Shaping a minibinder against a Rhodococcus oxidoreductase

Target, the oxidoreductase or one domain of it: MEGATVRSYDLNEEGGRVVAKDASDAGPGVVEFSRLDITDGDATESLFRSAARELGGIDVLVNIAGLQRSAIAEKITDGLFESIYRVNVLGTIHTNQSAYRIMQSAGTGAIINFGSMSGFTGELANATYGSSKGAVHTWTRTVAREWGPFEIRVNAVLP

Starting binder, 92 residues: HSKINFIVINVSFDPGKPKEKPEYLSSEELSKLFSSAKSPEELLEKMNDLLKKAKNAEERDEAAEPIADRFIAYLAKNSPDDIEKLLALIVR

Here is the predicted structure of the unmutated complex.
Amino acid sequence: MEGATVRSYDLNEEGGRVVAKDASDAGPGVVEFSRLDITDGDATESLFRSAARELGGIDVLVNIAGLQRSAIAEKITDGLFESIYRVNVLGTIHTNQSAYRIMQSAGTGAIINFGSMSGFTGELANATYGSSKGAVHTWTRTVAREWGPFEIRVNAVLP
Amino acid sequence: HSKINFIVINVSFDPGKPKEKPEYLSSEELSKLFSSAKSPEELLEKMNDLLKKAKNAEERDEAAEPIADRFIAYLAKNSPDDIEKLLALIVR
Repeated sequence: MEGATVRSYDLNEEGGRVVAKDASDAGPGVVEFSRLDITDGDATESLFRSAARELGGIDVLVNIAGLQRSAIAEKITDGLFESIYRVNVLGTIHTNQSAYRIMQSAGTGAIINFGSMSGFTGELANATYGSSKGAVHTWTRTVAREWGPFEIRVNAVLP
Repeated sequence: HSKINFIVINVSFDPGKPKEKPEYLSSEELSKLFSSAKSPEELLEKMNDLLKKAKNAEERDEAAEPIADRFIAYLAKNSPDDIEKLLALIVR
């Protein structure tokens, strides 16, 4: 068997199904799509556990999720803050926790969280998004230390 | 196991985000760029070159979704050894 087995999760159902079909048609690997709102921790846990059962484990989580919305600092509303942080921070926590439970039991795993250079550089009109990615960076470093003893590697990628 | 099991989370919650993207981020252009890479090292180099084309931080962050789509296709097509090499390069 060559290629990977992938469970792709997204809120964009139409685009997600097309990507999964095109990828599966192109190679020997298998891509299956399901709709998921990662801000829903129970739904996240349920889908991850189902995937692990069906596949015999999960080796790698790639958490690309991000909501970007610009606002100058004095115009940031509570609603903007909540929407960005629920996706970028809480969603990262949810996916990482659910992956951890599967990987800790298996004694191996890798988690890749997508951060951003905006989390370091302080870009104009980007305070909410940038700070949320800064939180992801710190989360990643902390859980890498906590989960390393279980042979779980956790790293960030900064586009 | 000789296979690698992935979960990939690819989420955008910005309903006001423009649907029209720069040509270098089109599905067609990304497919050409990814299929031309002959090794994990070359793929990573091409991805880094692609991100340098972004005009600002917002455009660079917006590239994550289309790149994720191509990454999923890469996982479906390539061998476990090449996939493991790519992951090792990404997280170094």

At the site, binder residues 5 to 9 form a strand between two target strands, pairing with the backbone around V6 and V62. The binder's third helix runs across target V19, V31, I64 and Y129, and its fourth meets V60, I112 and V157. All structures and effects on binding here come from computation, not experiment. Each step mutates the running best, initially the starting binder, and is compared with it.

Step 1. What does F13I+A57S do?

Prediction: It scores about level, and the running best stands. Either loop side chain at 13 only grazes target G66 and L67, and serine in the third helix rests against target E123 as alanine did.

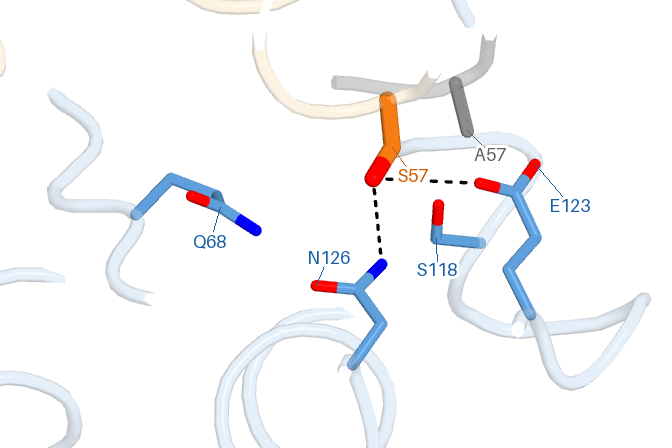
A57S near target S118 and E123, with the old side chain gray, the new one orange and target residues blue. The close-ups each come from a single predicted structure, whose polar contacts are dashed; the description keeps to bonds found in a majority of the models.

Step 2. How does I4L+L75M fare?

Prediction: It scores below the running best and is dropped. Loop residue I4 paired with the backbone of target T5, while helical L75 bonded to target A4 and lay against V6. The variant has no reliable modelled placement, so its contacts cannot explain the loss.

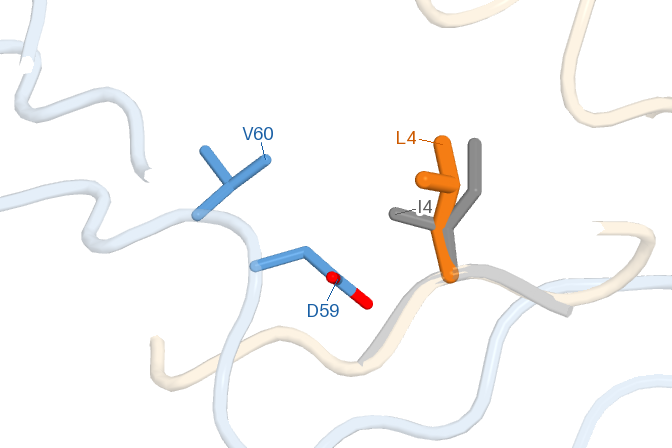
I4L beside target D59 and V60.

Step 3. What happens with A64M?

Prediction: It scores far above the starting binder and becomes the running best. Alanine in the third helix hardly reached target I64, whereas methionine packs against target F114 and P159. Its long, flexible, nonpolar side chain probably fills vacant space. Nearby, binder R60 trades packing on target P159 for a hydrogen bond to S118 and a salt bridge with E123.

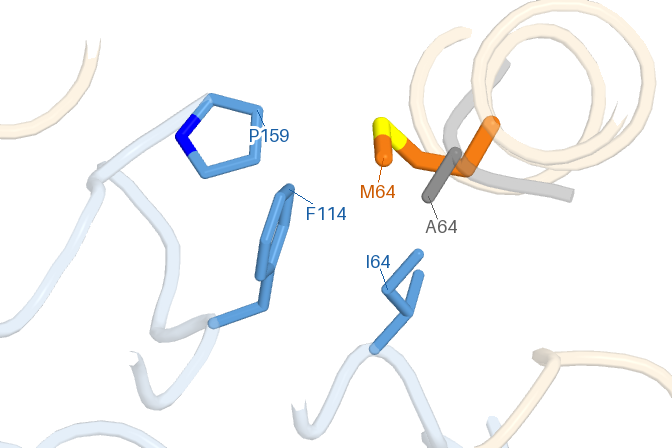
A64M among target I64, F114 and P159.

Step 4. What about N78F?

Prediction: The variant falls far below the running best and is discarded. Both side chains at this loop position merely brush target residues 2 to 4, so the ring finds little to bury against. Elsewhere, binder I9 loses target L61 and N63, and R60 loses S118. The local contacts do not explain so large a drop.

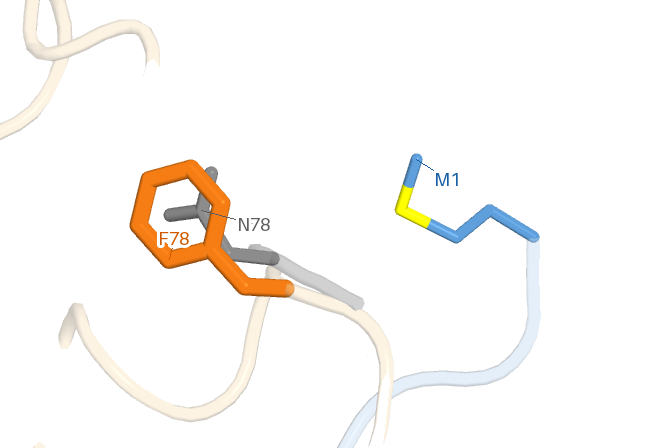
N78F near target M1.

Step 5. Where does N5L+F71N land?

Prediction: Far below the running best, which stays. Strand residue N5 hydrogen-bonded to the backbone of target L55 and G57, something leucine's side chain cannot do. Helical F71 covered target V62, a nonpolar surface ill suited to asparagine. Either loss could matter, but no dependable pose emerges.

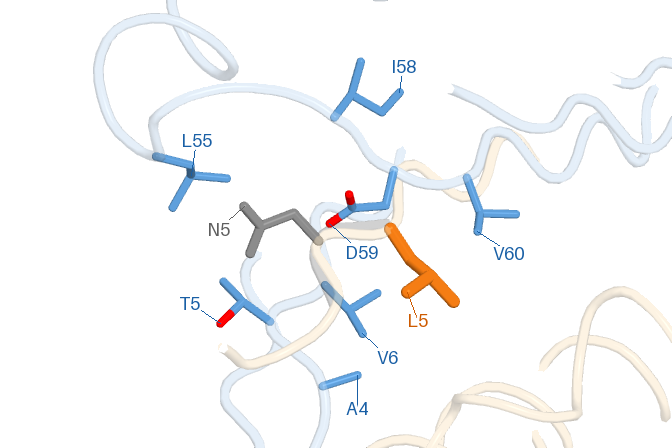
N5L with target L55, I58, D59 and V60.

Step 6. What does K3R+V11N bring?

Prediction: It scores above the running best, and both loop mutations are carried forward. Lysine only skimmed the target's N-terminal end. Arginine, with more hydrogen-bond donors, bonds to the backbone of target E2 and P28 and lies along G3 and A4. Position 11 stays marginal, near target A65 and G66. Arginine looks the likelier contributor, though neither mutation is tested alone.

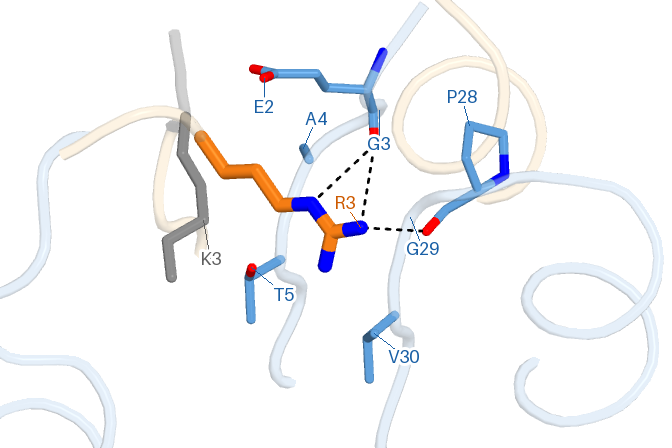
K3R with target E2, G3, A4 and P28.

Step 7. What is the effect of V91L?

Prediction: It scores below the running best, so valine stays. In the fourth helix, valine sat against target I112 and N155. Leucine keeps I112 but exchanges N155 for A110 and R153, while binder I90 leaves target V157. The longer side chain seems to nudge the helix out of place.

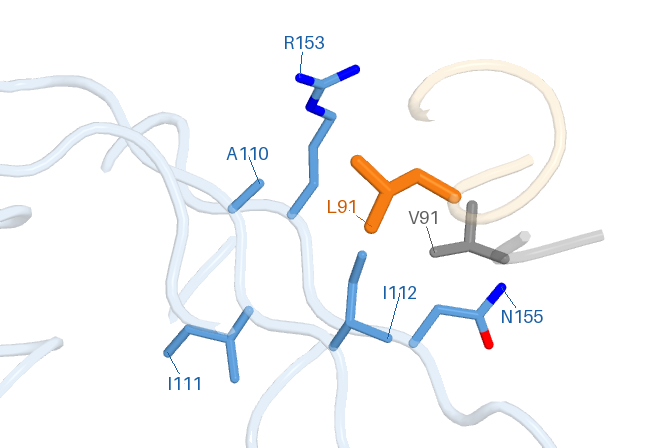
V91L near target A110, I112, R153 and N155, with the old binder overlaid on the new pose.

Step 8. How does F13E+S31R compare?

Prediction: The pair comes in below the running best and is set aside. F13 lay against target N12. Glutamate instead forms a salt bridge with target R69, but binder D14 loses its own, so the charge pairing merely moves. Position 31, in the first helix, has no consistent target contact before or after.

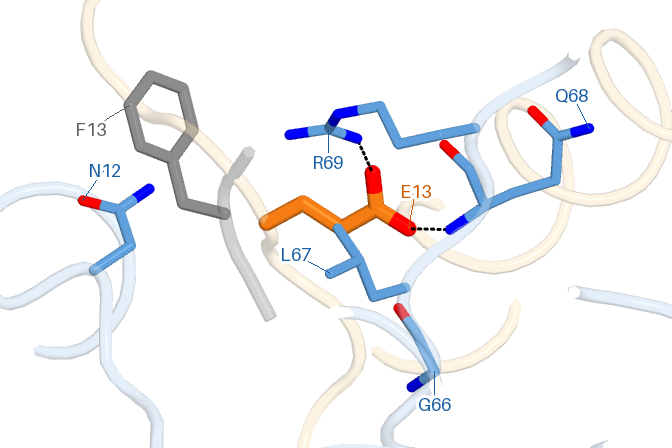
F13E near target N12 and R69.

Step 9. What comes of A76V+V91L?

Prediction: This scores below the running best and is not kept. Valine at 76, in the third helix, retains alanine's contacts with target A23 and G29, although binder I72 loses target V19. L91 again trades target N155 for A110. Since V91L alone already scores lower, A76V need not be responsible.

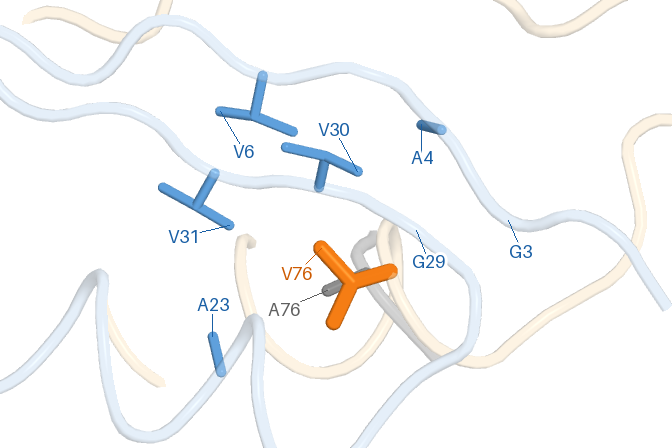
A76V beside target A23 and G29.

Step 10. What does N5F+D69F do?

Prediction: It scores far below the running best and is rejected. Phenylalanine at 5 gives up the bonds to target L55 and G57 and takes contacts with A4, V6 and V60 that belonged to binder F6, suggesting that the strand slips out of register. In the third helix, F69 adds target S8 to aspartate's contact with V19. The pose moves, and the two effects cannot be separated.

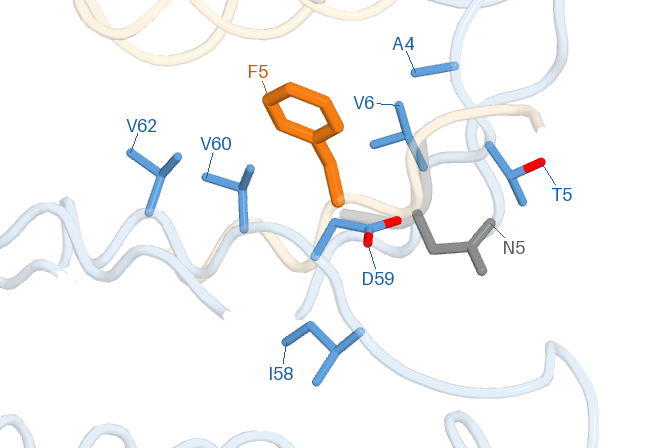
N5F with target A4, V6, D59 and V60.

Step 11. How does A57D+I90L turn out?

Prediction: Far below the running best, so neither is adopted. Alanine at 57 rested on target Y129. Aspartate adds hydrogen bonds to target S118 and N126, but puts negative charge beside E123, and binder R60 loses S118. In the fourth helix, position 90 moves from target V157 to I112. Repulsion or altered packing may outweigh the new bonds.

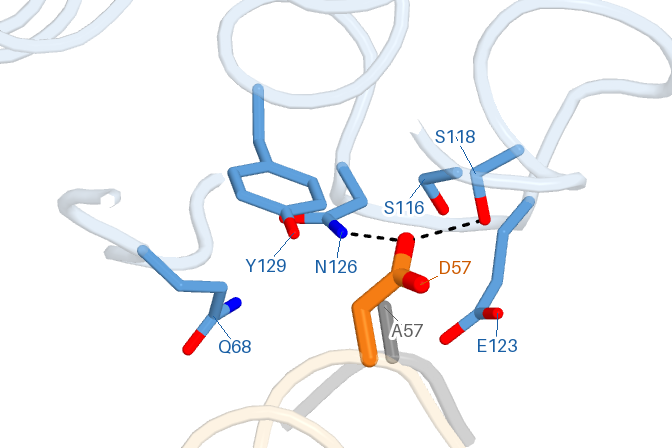
A57D among target S118, E123, N126 and Y129.

Step 12. What follows from N56L+F71A?

Prediction: The design scores far below the running best, which is retained. Loop residue N56 scarcely met target E123, while F71 covered target V62. No trustworthy pose is found. As in step 5, losing the ring is a plausible cause, but it again comes with another mutation.

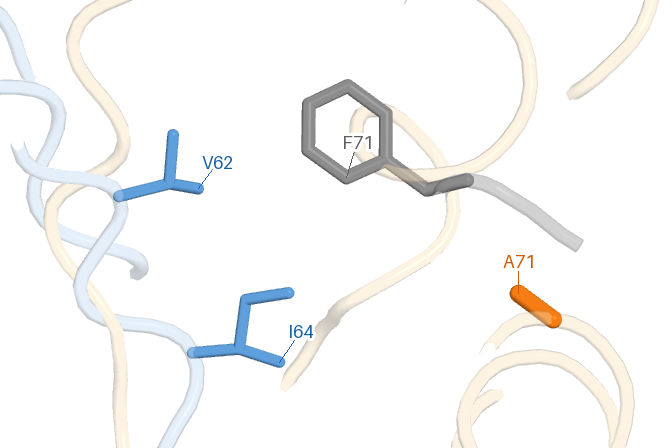
F71A near target V62 and I64, with the variant overlaid on the earlier pose.

Step 13. And D14P?

Prediction: It scores about the same, leaving the running best unchanged. Proline in this loop forfeits aspartate's salt bridge with target R69 and most of its contact with L67, which binder F13 picks up. The salt bridge appears dispensable.

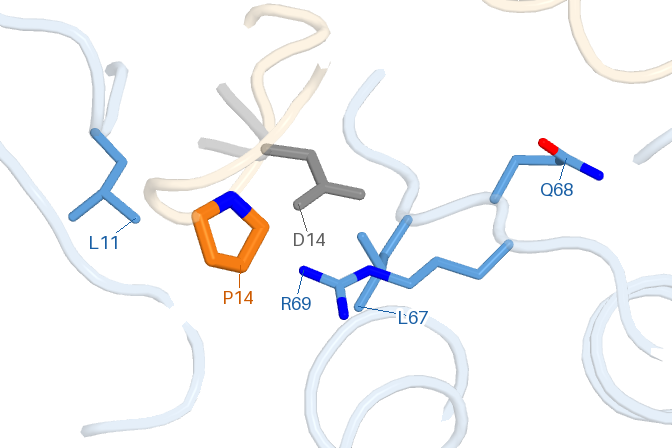
D14P beside target L67 and R69.

Step 14. Where does I9V+E58K stand?

Prediction: It sits far below the running best and is dropped. Valine keeps the strand's backbone pairing and its contacts with target Y9, I38, F48 and T95, but loses L61 and N63. Being shorter than isoleucine, it may underfill this pocket. Helical position 58 only grazes target Q68 with either charge.

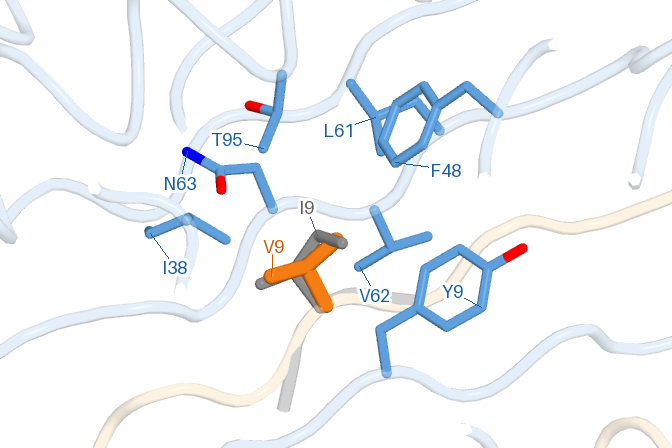
I9V among target Y9, I38, F48, L61 and N63.

Step 15. What about I9V+A76V?

Prediction: This scores far below the running best and is discarded. V9 loses target I38, L61 and N63. V76 adds target V31, while binder I72 loses V19. Two large drops sharing I9V point toward the pocket, without isolating it.

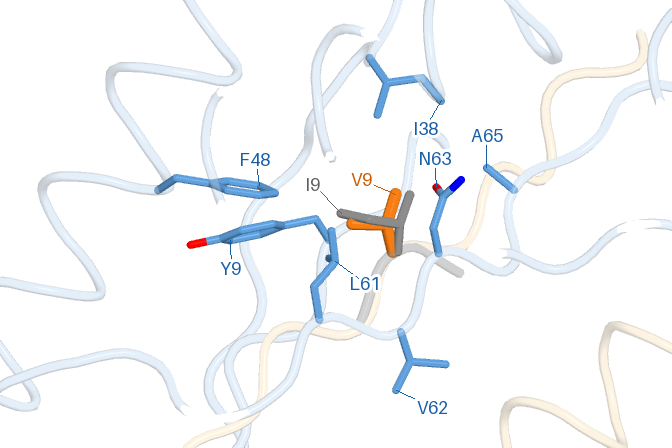
I9V with target I38, F48, L61 and N63.

Step 16. How does D69Y fare?

Prediction: It scores far below the running best, so aspartate remains. Aspartate lay against target V19. Tyrosine also reaches target A23 and V31 and hydrogen-bonds to S8, yet the binder shifts, its F6 leaving target V62 and its L51 leaving P159. As with F69, a bulky ring probably gains local contact at the expense of overall fit.

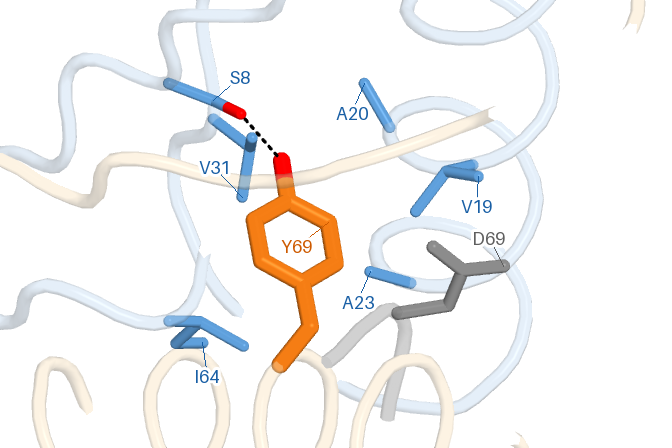
D69Y among target S8, V19, A23 and V31.

Step 17. What happens with M64A+A76V?

Prediction: The pair scores far below the running best and is not kept. Alanine at 64 loses target F114 and P159, undoing the packing gained in step 3, which likely explains much of the drop. V76 adds target G27, and binder I72 once more loses V19.

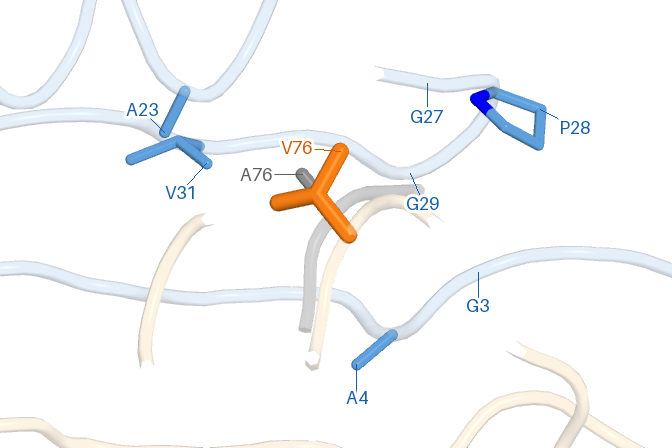
A76V near target A23, G27 and G29.

The overall best comes from step 6 and carries K3R+V11N+A64M. It scores far above the start, with a confidently predicted interface.

Final binder: HSRINFIVINNSFDPGKPKEKPEYLSSEELSKLFSSAKSPEELLEKMNDLLKKAKNAEERDEAMEPIADRFIAYLAKNSPDDIEKLLALIVR

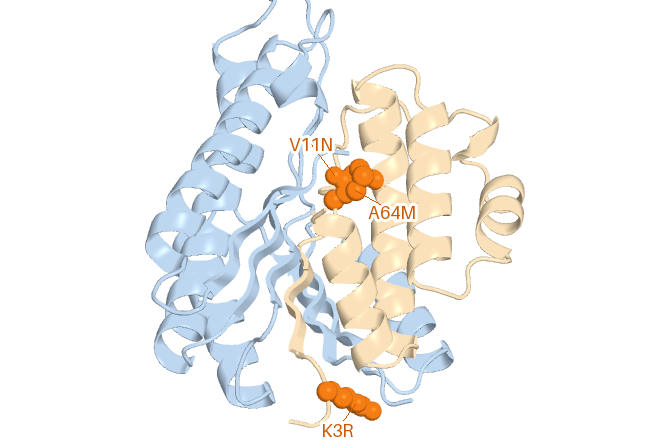
The final complex, with the target pale blue, the binder pale orange and side chains changed from the start as orange spheres.

The predictions favor a binder strand held in register between the target's strands, with F6, I7, V8 and I9 supplying nonpolar packing and N5 bonding to the backbone of target L55 and G57. The clearest gain is a long nonpolar side chain at binder 64, against target F114 and P159. Paired mutations suggest, less firmly, arginine at binder 3 for the backbone of target E2 and P28, isoleucine at 9 to fill the pocket by target F48, and an aromatic ring at 71 over target V62.

They also favor compact side chains at binder 57 and 91, and give no reason to enlarge A76. They weigh against aromatic rings at binder 69 and 78, leucine at 91 and, tentatively, negative charge beside target E123. For this target, extra contacts appear useful only when the strand and helices stay seated.